Researcher: The target is a Dyadobacter HicB family antitoxin from a type II toxin-antitoxin system, possibly one domain of it: MKKPKIVLEVIKEEDGFSAIADIDDKFIGTQGDNMDELKQNILEVVNLTFSEDGFTYSIDEIELRLPIEKPETLLH

The starting design is an 80-residue minibinder: PTRLERILRGLDMIVEFVGPGASEEDYSLQMKIARVLLEKAEASEEIIEKAKQYPPTEQGFNDAMKFIMDYIREEIKKQQ

Folding the sequences together gives this model.
Amino acid sequence: MKKPKIVLEVIKEEDGFSAIADIDDKFIGTQGDNMDELKQNILEVVNLTFSEDGFTYSIDEIELRLPIEKPETLLH
Amino acid sequence: PTRLERILRGLDMIVEFVGPGASEEDYSLQMKIARVLLEKAEASEEIIEKAKQYPPTEQGFNDAMKFIMDYIREEIKKQQ
Repeated sequence: MKKPKIVLEVIKEEDGFSAIADIDDKFIGTQGDNMDELKQNILEVVNLTFSEDGFTYSIDEIELRLPIEKPETLLH
Repeated sequence: PTRLERILRGLDMIVEFVGPGASEEDYSLQMKIARVLLEKAEASEEIIEKAKQYPPTEQGFNDAMKFIMDYIREEIKKQQ
């Protein structure tokens, strides 16, 4: 059994951030008012998602792909 | 978008992602993630406990997500 590589797409919002991922057919979605809160929430939901499989992650093991820019039809 | 609007979007993405025919384990996991979002919306313990009452079935998942999303929509309206 392999420990999944965790990569999340970070979306910059007007007053905060969102982060999403689709990993091994599991969806992860969370948010934060700032980057520090976002990272804390990411760590919480990632470990919730994979603890039953016997894996534990630190923030250093999670790749965040920061936004370049989303198409304008998806941003306001 | 506001904090509650970001949370509602996250819940909507869960619904879009989890299609019909998912496993009991998938429904259970996604409902747990939805409840984490509900906690981040500062919902009361009563509301969070109600969200725990749904079984990990396709219908239970759909009902749980509707309950949670409706709650968040009402909270957004209160802030308008």

What does the site look like?

Modeller: Binder helix 1 lies across the target's strands, around F27 and Q31, with acidic target residues E13, D22 and D33 nearby. Binder helix 2 reaches the target's helical residues from N41 to E52. All structures and outcomes here are computed, not measured.

Researcher: Each variant is compared with the best design so far, the reference. Does I to L at binder position 48 help or hurt?

Modeller: Neither, by prediction. Both side chains sit in helix 3 without lasting target contact. The start remains the reference.

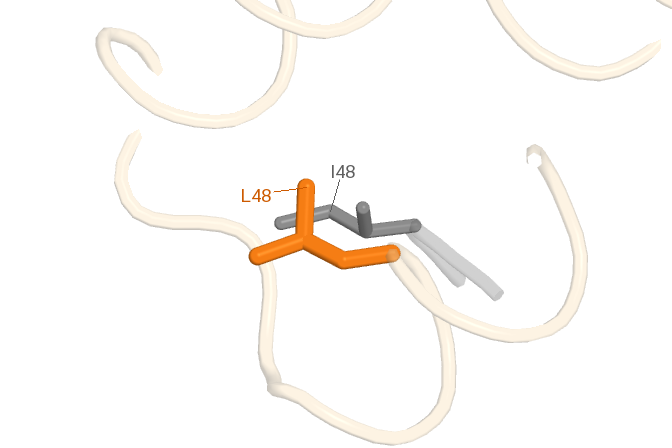
I to L at position 48, old side chain gray and new orange; target residues, blue in close-ups, are too distant to appear. Each close-up shows one of several predicted models, with close polar atoms joined by dashes; the text counts only contacts that most of the models share.

Researcher: Give a verdict on L to Y at position 29: tighter, looser or the same?

Modeller: Looser, as modelled, so leucine stays. In helix 2 it rests against target K26 and T49. The bulkier tyrosine may not fit there, though the variant has no reliable pose to confirm that.

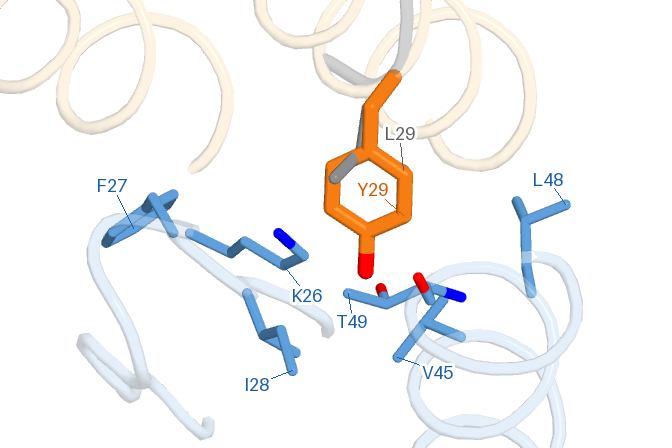
L to Y at position 29, overlaid on the reference pose near target K26 and T49.

Researcher: Could R to T at position 6, with I to Q at position 7, boost binding?

Modeller: No, predicted binding falls. In helix 1, R6 forms a salt bridge with target D33 and hydrogen bonds to target Q31 and the D15 backbone, while binder I7 leans on that same glutamine. Threonine is probably too short for this network, but the variant's placement is uncertain and either edit could be responsible.

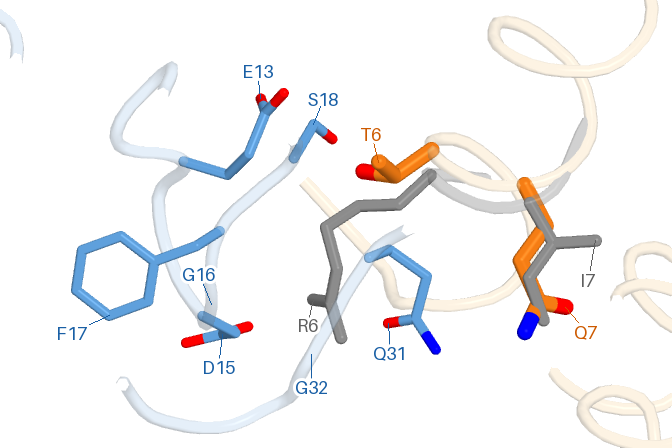
R to T at position 6 and I to Q at position 7, overlaid on the reference pose near target D15 and Q31.

Researcher: In which direction do D to L at position 26 and E to G at position 42 push binding?

Modeller: Sharply upward in the prediction, and both enter the reference. Neither old residue holds a steady contact. Binder L26, in helix 2, only grazes target D25, and G42, in a loop, makes no lasting contact. Removing two negative charges may ease repulsion from this acidic target, but the contacts don't explain so large a gain, and neither edit can claim it alone.

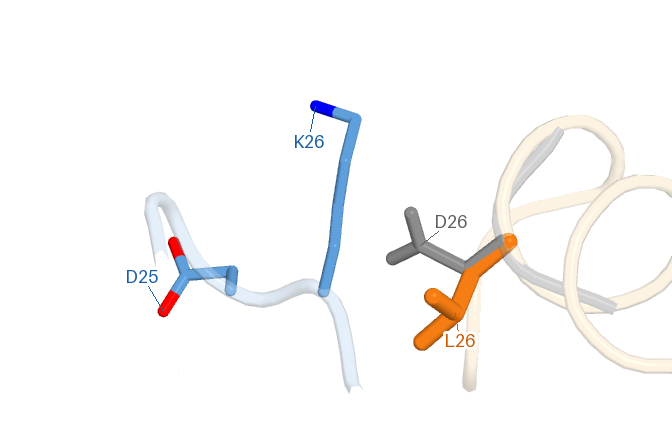
D to L at position 26, beside target D25 and K26.

Researcher: Does I to F at position 7 help or hurt?

Modeller: It hurts badly, by prediction. Binder I7 sits against target Q31, and with phenylalanine no dependable pose emerges. The space may be too small for a rigid ring, so I7 stays.

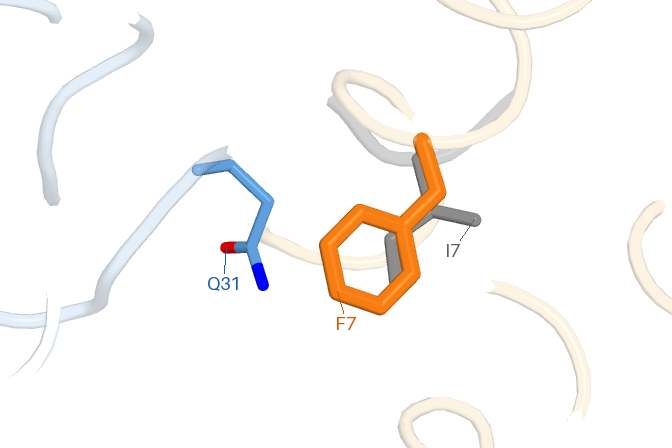
I to F at position 7, overlaid on the reference pose beside target Q31.

Researcher: What is the verdict on I to W at position 14 with F to Y at position 17?

Modeller: Looser, as computed, so neither is kept. In helix 1, W14 retains isoleucine's contact with target F27 and adds G29. But where binder F17 covers target D22, D25, K26 and F27, Y17 meets only F27. Binder M13 also loses target F27, although binder I33 gains target V45. The larger side chains may crowd this patch.

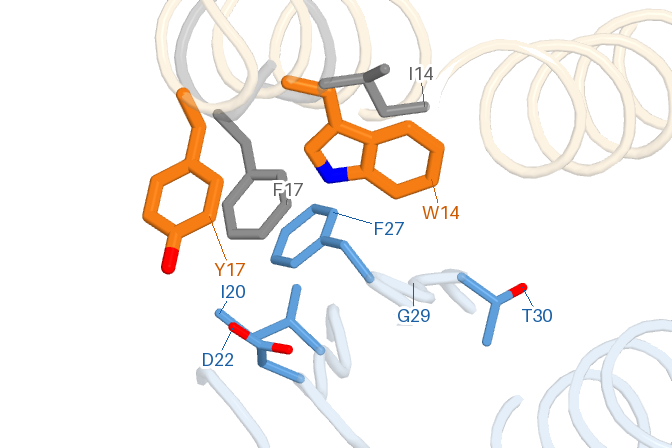
I to W at position 14 and F to Y at position 17, with the old binder overlaid on the new pose, near target D22, F27 and G29.

Researcher: Could M to L at position 13, with F to V at position 17, strengthen binding?

Modeller: No, it is expected to weaken greatly. Binder M13 lies against target I20 and F27, and binder F17 shares that ring. Shorter, branched replacements may leave this hydrophobic surface poorly covered, but there is no trustworthy pose to check.

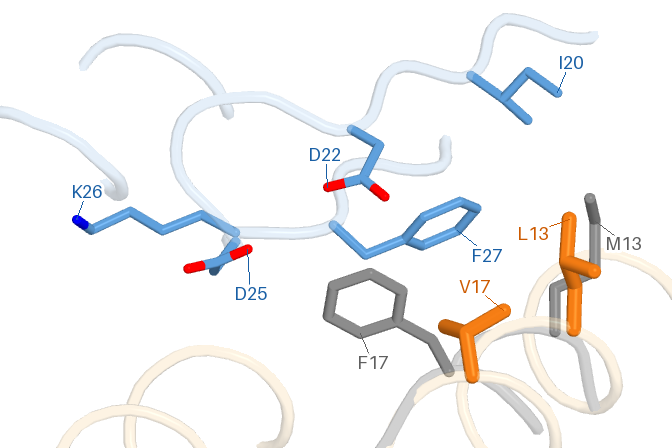
M to L at position 13 and F to V at position 17, near target I20, D22 and F27.

Researcher: Which way do L to K at position 29 and Q to V at position 30 push binding?

Modeller: Steeply downward, in the prediction. Binder Q30 touches target F27 and hydrogen bonds to its backbone, a bond valine's side chain cannot make. Lysine puts a charge where binder L29 meets target K26, which is also positive. Either could matter, and the variant's pose is unresolved.

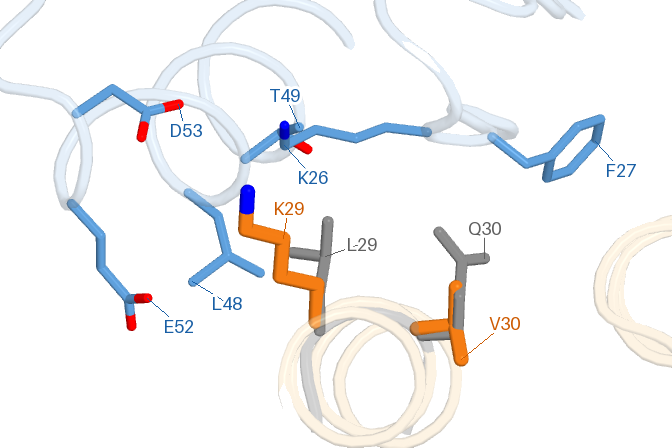
L to K at position 29 and Q to V at position 30, overlaid on the reference pose near target K26, F27 and T49.

Researcher: Does R to H at position 6, with M to L at position 13, help or hurt?

Modeller: It hurts predicted binding severely and leaves no reliable pose. Histidine is shorter and mostly neutral, so it probably cannot replace arginine's salt bridges to target D15 and D33 in this reference. Leucine may also fit target I20 and F27 less well than flexible methionine.

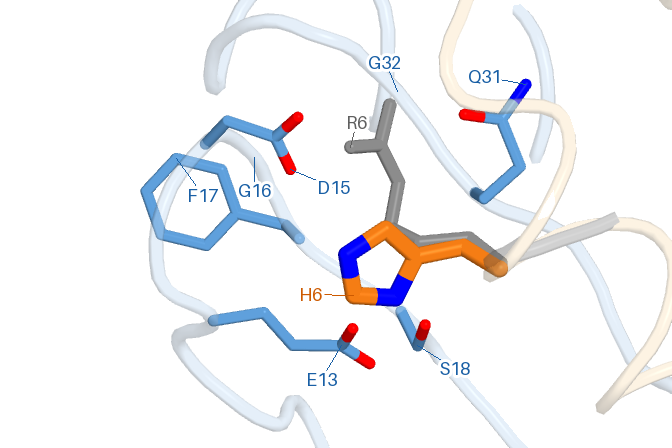
R to H at position 6, overlaid on the reference pose near target E13, D15 and Q31.

Researcher: Tighter, looser or the same for G to I at position 10?

Modeller: Much tighter, as modelled, and this becomes the reference. Glycine, in helix 1, only brushes target F27, whereas isoleucine settles against target F27, G29, T30 and Q31. Target G29 has no side chain, so isoleucine plausibly fills a hollow above it, and replacing glycine may also steady the helix. Elsewhere, binder I33 gains target V45 and binder P1 leaves target E13.

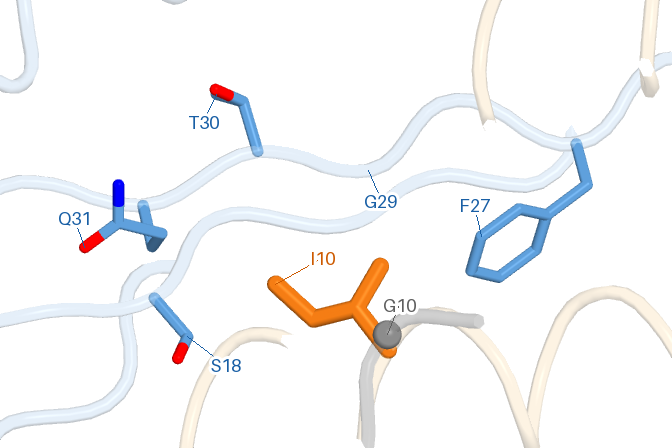
G to I at position 10, facing target F27, G29, T30 and Q31.

Researcher: Could R to Y at position 6 boost binding?

Modeller: No, predicted binding drops sharply. Tyrosine touches target E13 and D15 and hydrogen bonds to the target backbone at E14 and D15. However, it gives up arginine's salt bridge to target D33 and bonds to Q31 and G32, while binder I10 loses target F27. This single edit suggests that arginine's charge and multiple hydrogen bond donors matter here.

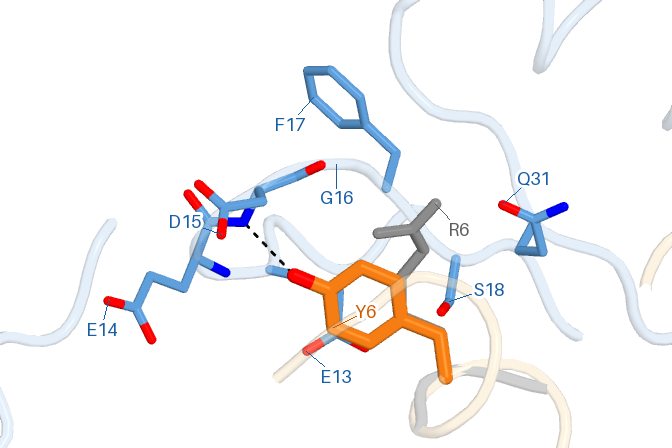
R to Y at position 6, near target E13, E14, D15 and Q31.

Researcher: In which direction do R to W at position 6 and K to R at position 32 move binding?

Modeller: Far downward, as computed, with no dependable pose. Binder K32, in helix 2, lies against target L48 and pairs with E52, and arginine would preserve that charge. Losing the binder's R6 network seems the likelier cause, though the edits aren't separated.

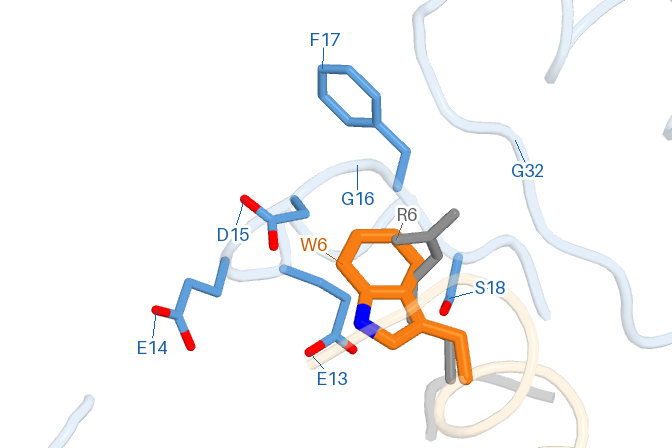
R to W at position 6, near target E13, D15 and G32.

Researcher: Does A to S at position 64 help or hurt?

Modeller: Neither, by prediction. This helix 4 position has no steady target contact with either residue, and the reference stands.

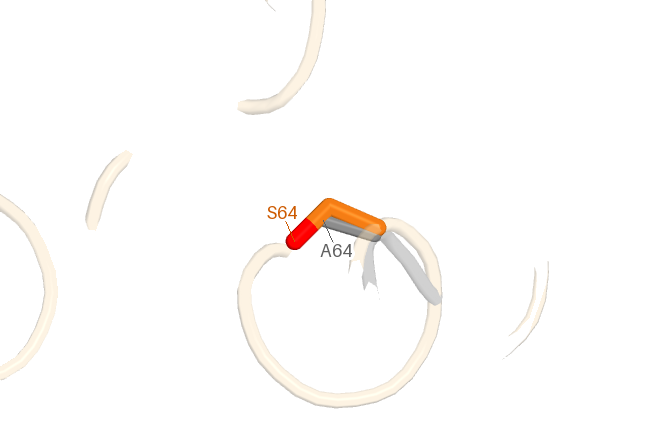
A to S at position 64, with no target residue close enough to show.

Researcher: What is your verdict on R to Q at position 9 with F to K at position 17?

Modeller: About the same predicted binding, so neither is carried forward. Binder Q9, in helix 1, merely skims target E13, where arginine forms a salt bridge. Binder K17 covers less than phenylalanine, but still lies against target D22 and F27 and adds a salt bridge to D22. Gains and losses may cancel.

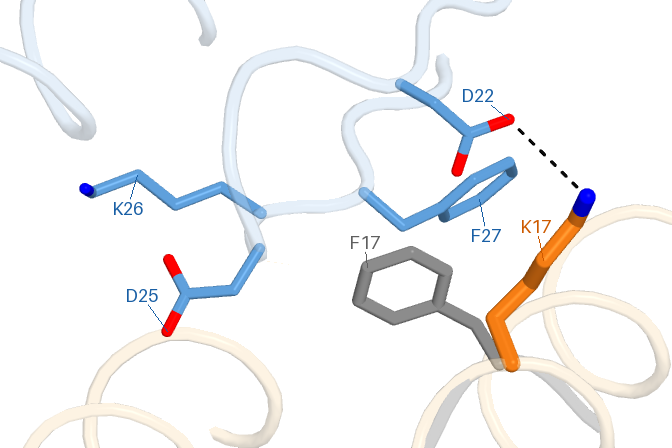
F to K at position 17, near target D22, D25, K26 and F27.

Researcher: Could I to L at position 10, with N to E at position 62, improve binding?

Modeller: No, it is expected to stay level, and the reference holds. Binder L10 keeps target G29, T30 and Q31 while losing F27, so leucine seems to fill the space adequately. Position 62, in helix 4, makes no lasting contact either way.

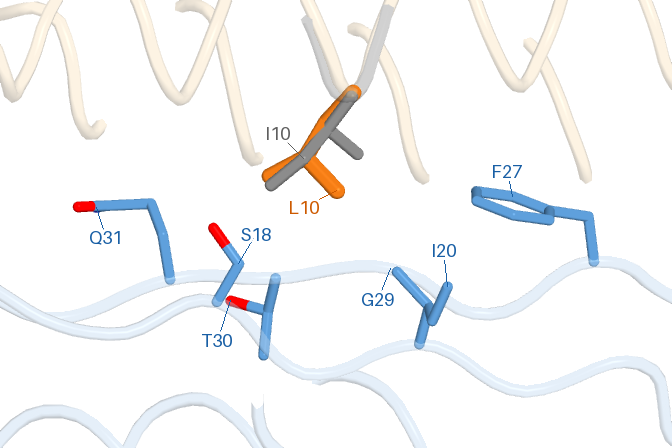
I to L at position 10, facing target F27, G29, T30 and Q31.

Researcher: Which way do R to K at position 9 and K to L at position 32 push binding?

Modeller: Nowhere much in the prediction, so the reference is unchanged. Binder K9 preserves the salt bridge to target E13. Binder L32 loses the one to target E52 and only grazes L48, suggesting that this charge pair is dispensable.

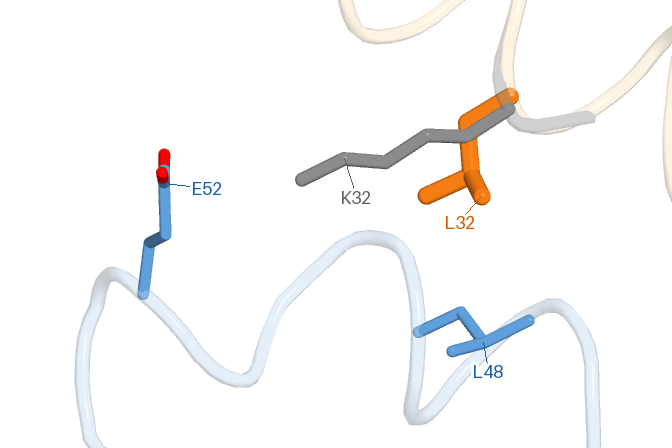
K to L at position 32, beside target L48 and E52.

Researcher: Does R to K at position 3, with L to I at position 26, help or hurt?

Modeller: Neither, as modelled, and they aren't kept. Binder R3, in helix 1, pairs with target D33 and E37. Lysine keeps the E37 bridge and rests on target Q31, against which binder R6 no longer packs. At position 26, isoleucine brushes target D25 and K26 just as leucine does.

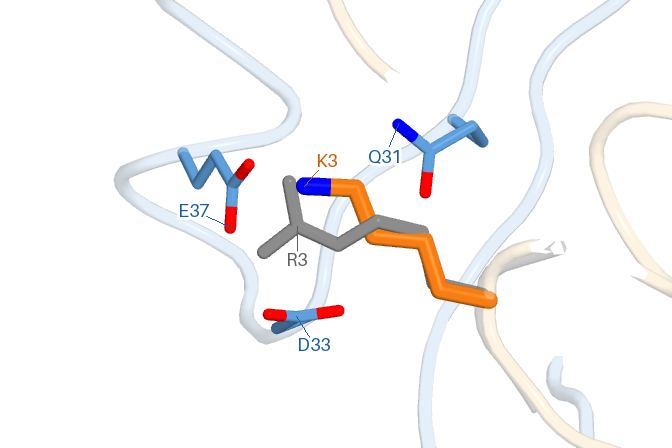
R to K at position 3, near target Q31, D33 and E37.

Researcher: Which design ranks best overall?

Modeller: The one carrying G to I at position 10, D to L at position 26 and E to G at position 42. It has a confidently modelled interface and is predicted to bind far better than the start: PTRLERILRILDMIVEFVGPGASEELYSLQMKIARVLLEKAGASEEIIEKAKQYPPTEQGFNDAMKFIMDYIREEIKKQQ

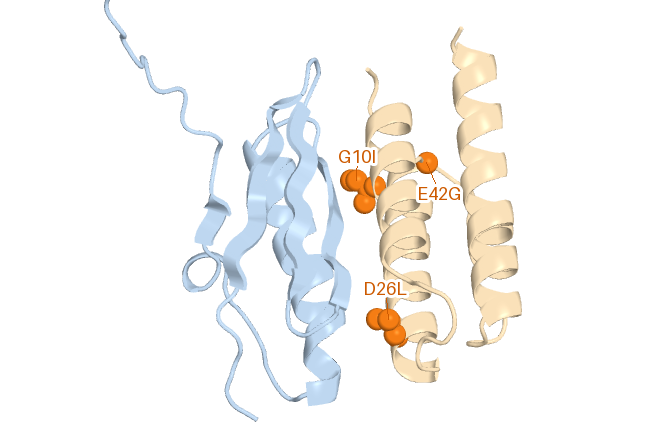
The final complex, target pale blue and binder pale orange, with side chains that differ from the start as orange spheres.

Researcher: What does this target want from a binder?

Modeller: The predictions favor arginine at binder position 6, bonding to target D33, Q31 and nearby backbone, and isoleucine or leucine at position 10, over target G29. Around these they favor hydrophobic binder residues I7, M13, I14, F17 and L29, with Q30 bonding to the target's F27 backbone, although positions 13, 14, 17 and 30 change only in paired edits. They also favor replacing the acidic residues at binder positions 26 and 42 together.

There appears to be latitude in the salt bridges at binder positions 3, 9 and 32, and lysine at 17 is tolerated alongside glutamine at 9. The predictions argue against replacing binder R6, putting aromatic rings at 7 or 29, enlarging 14 and 17 together, or shortening 13 and 17 together.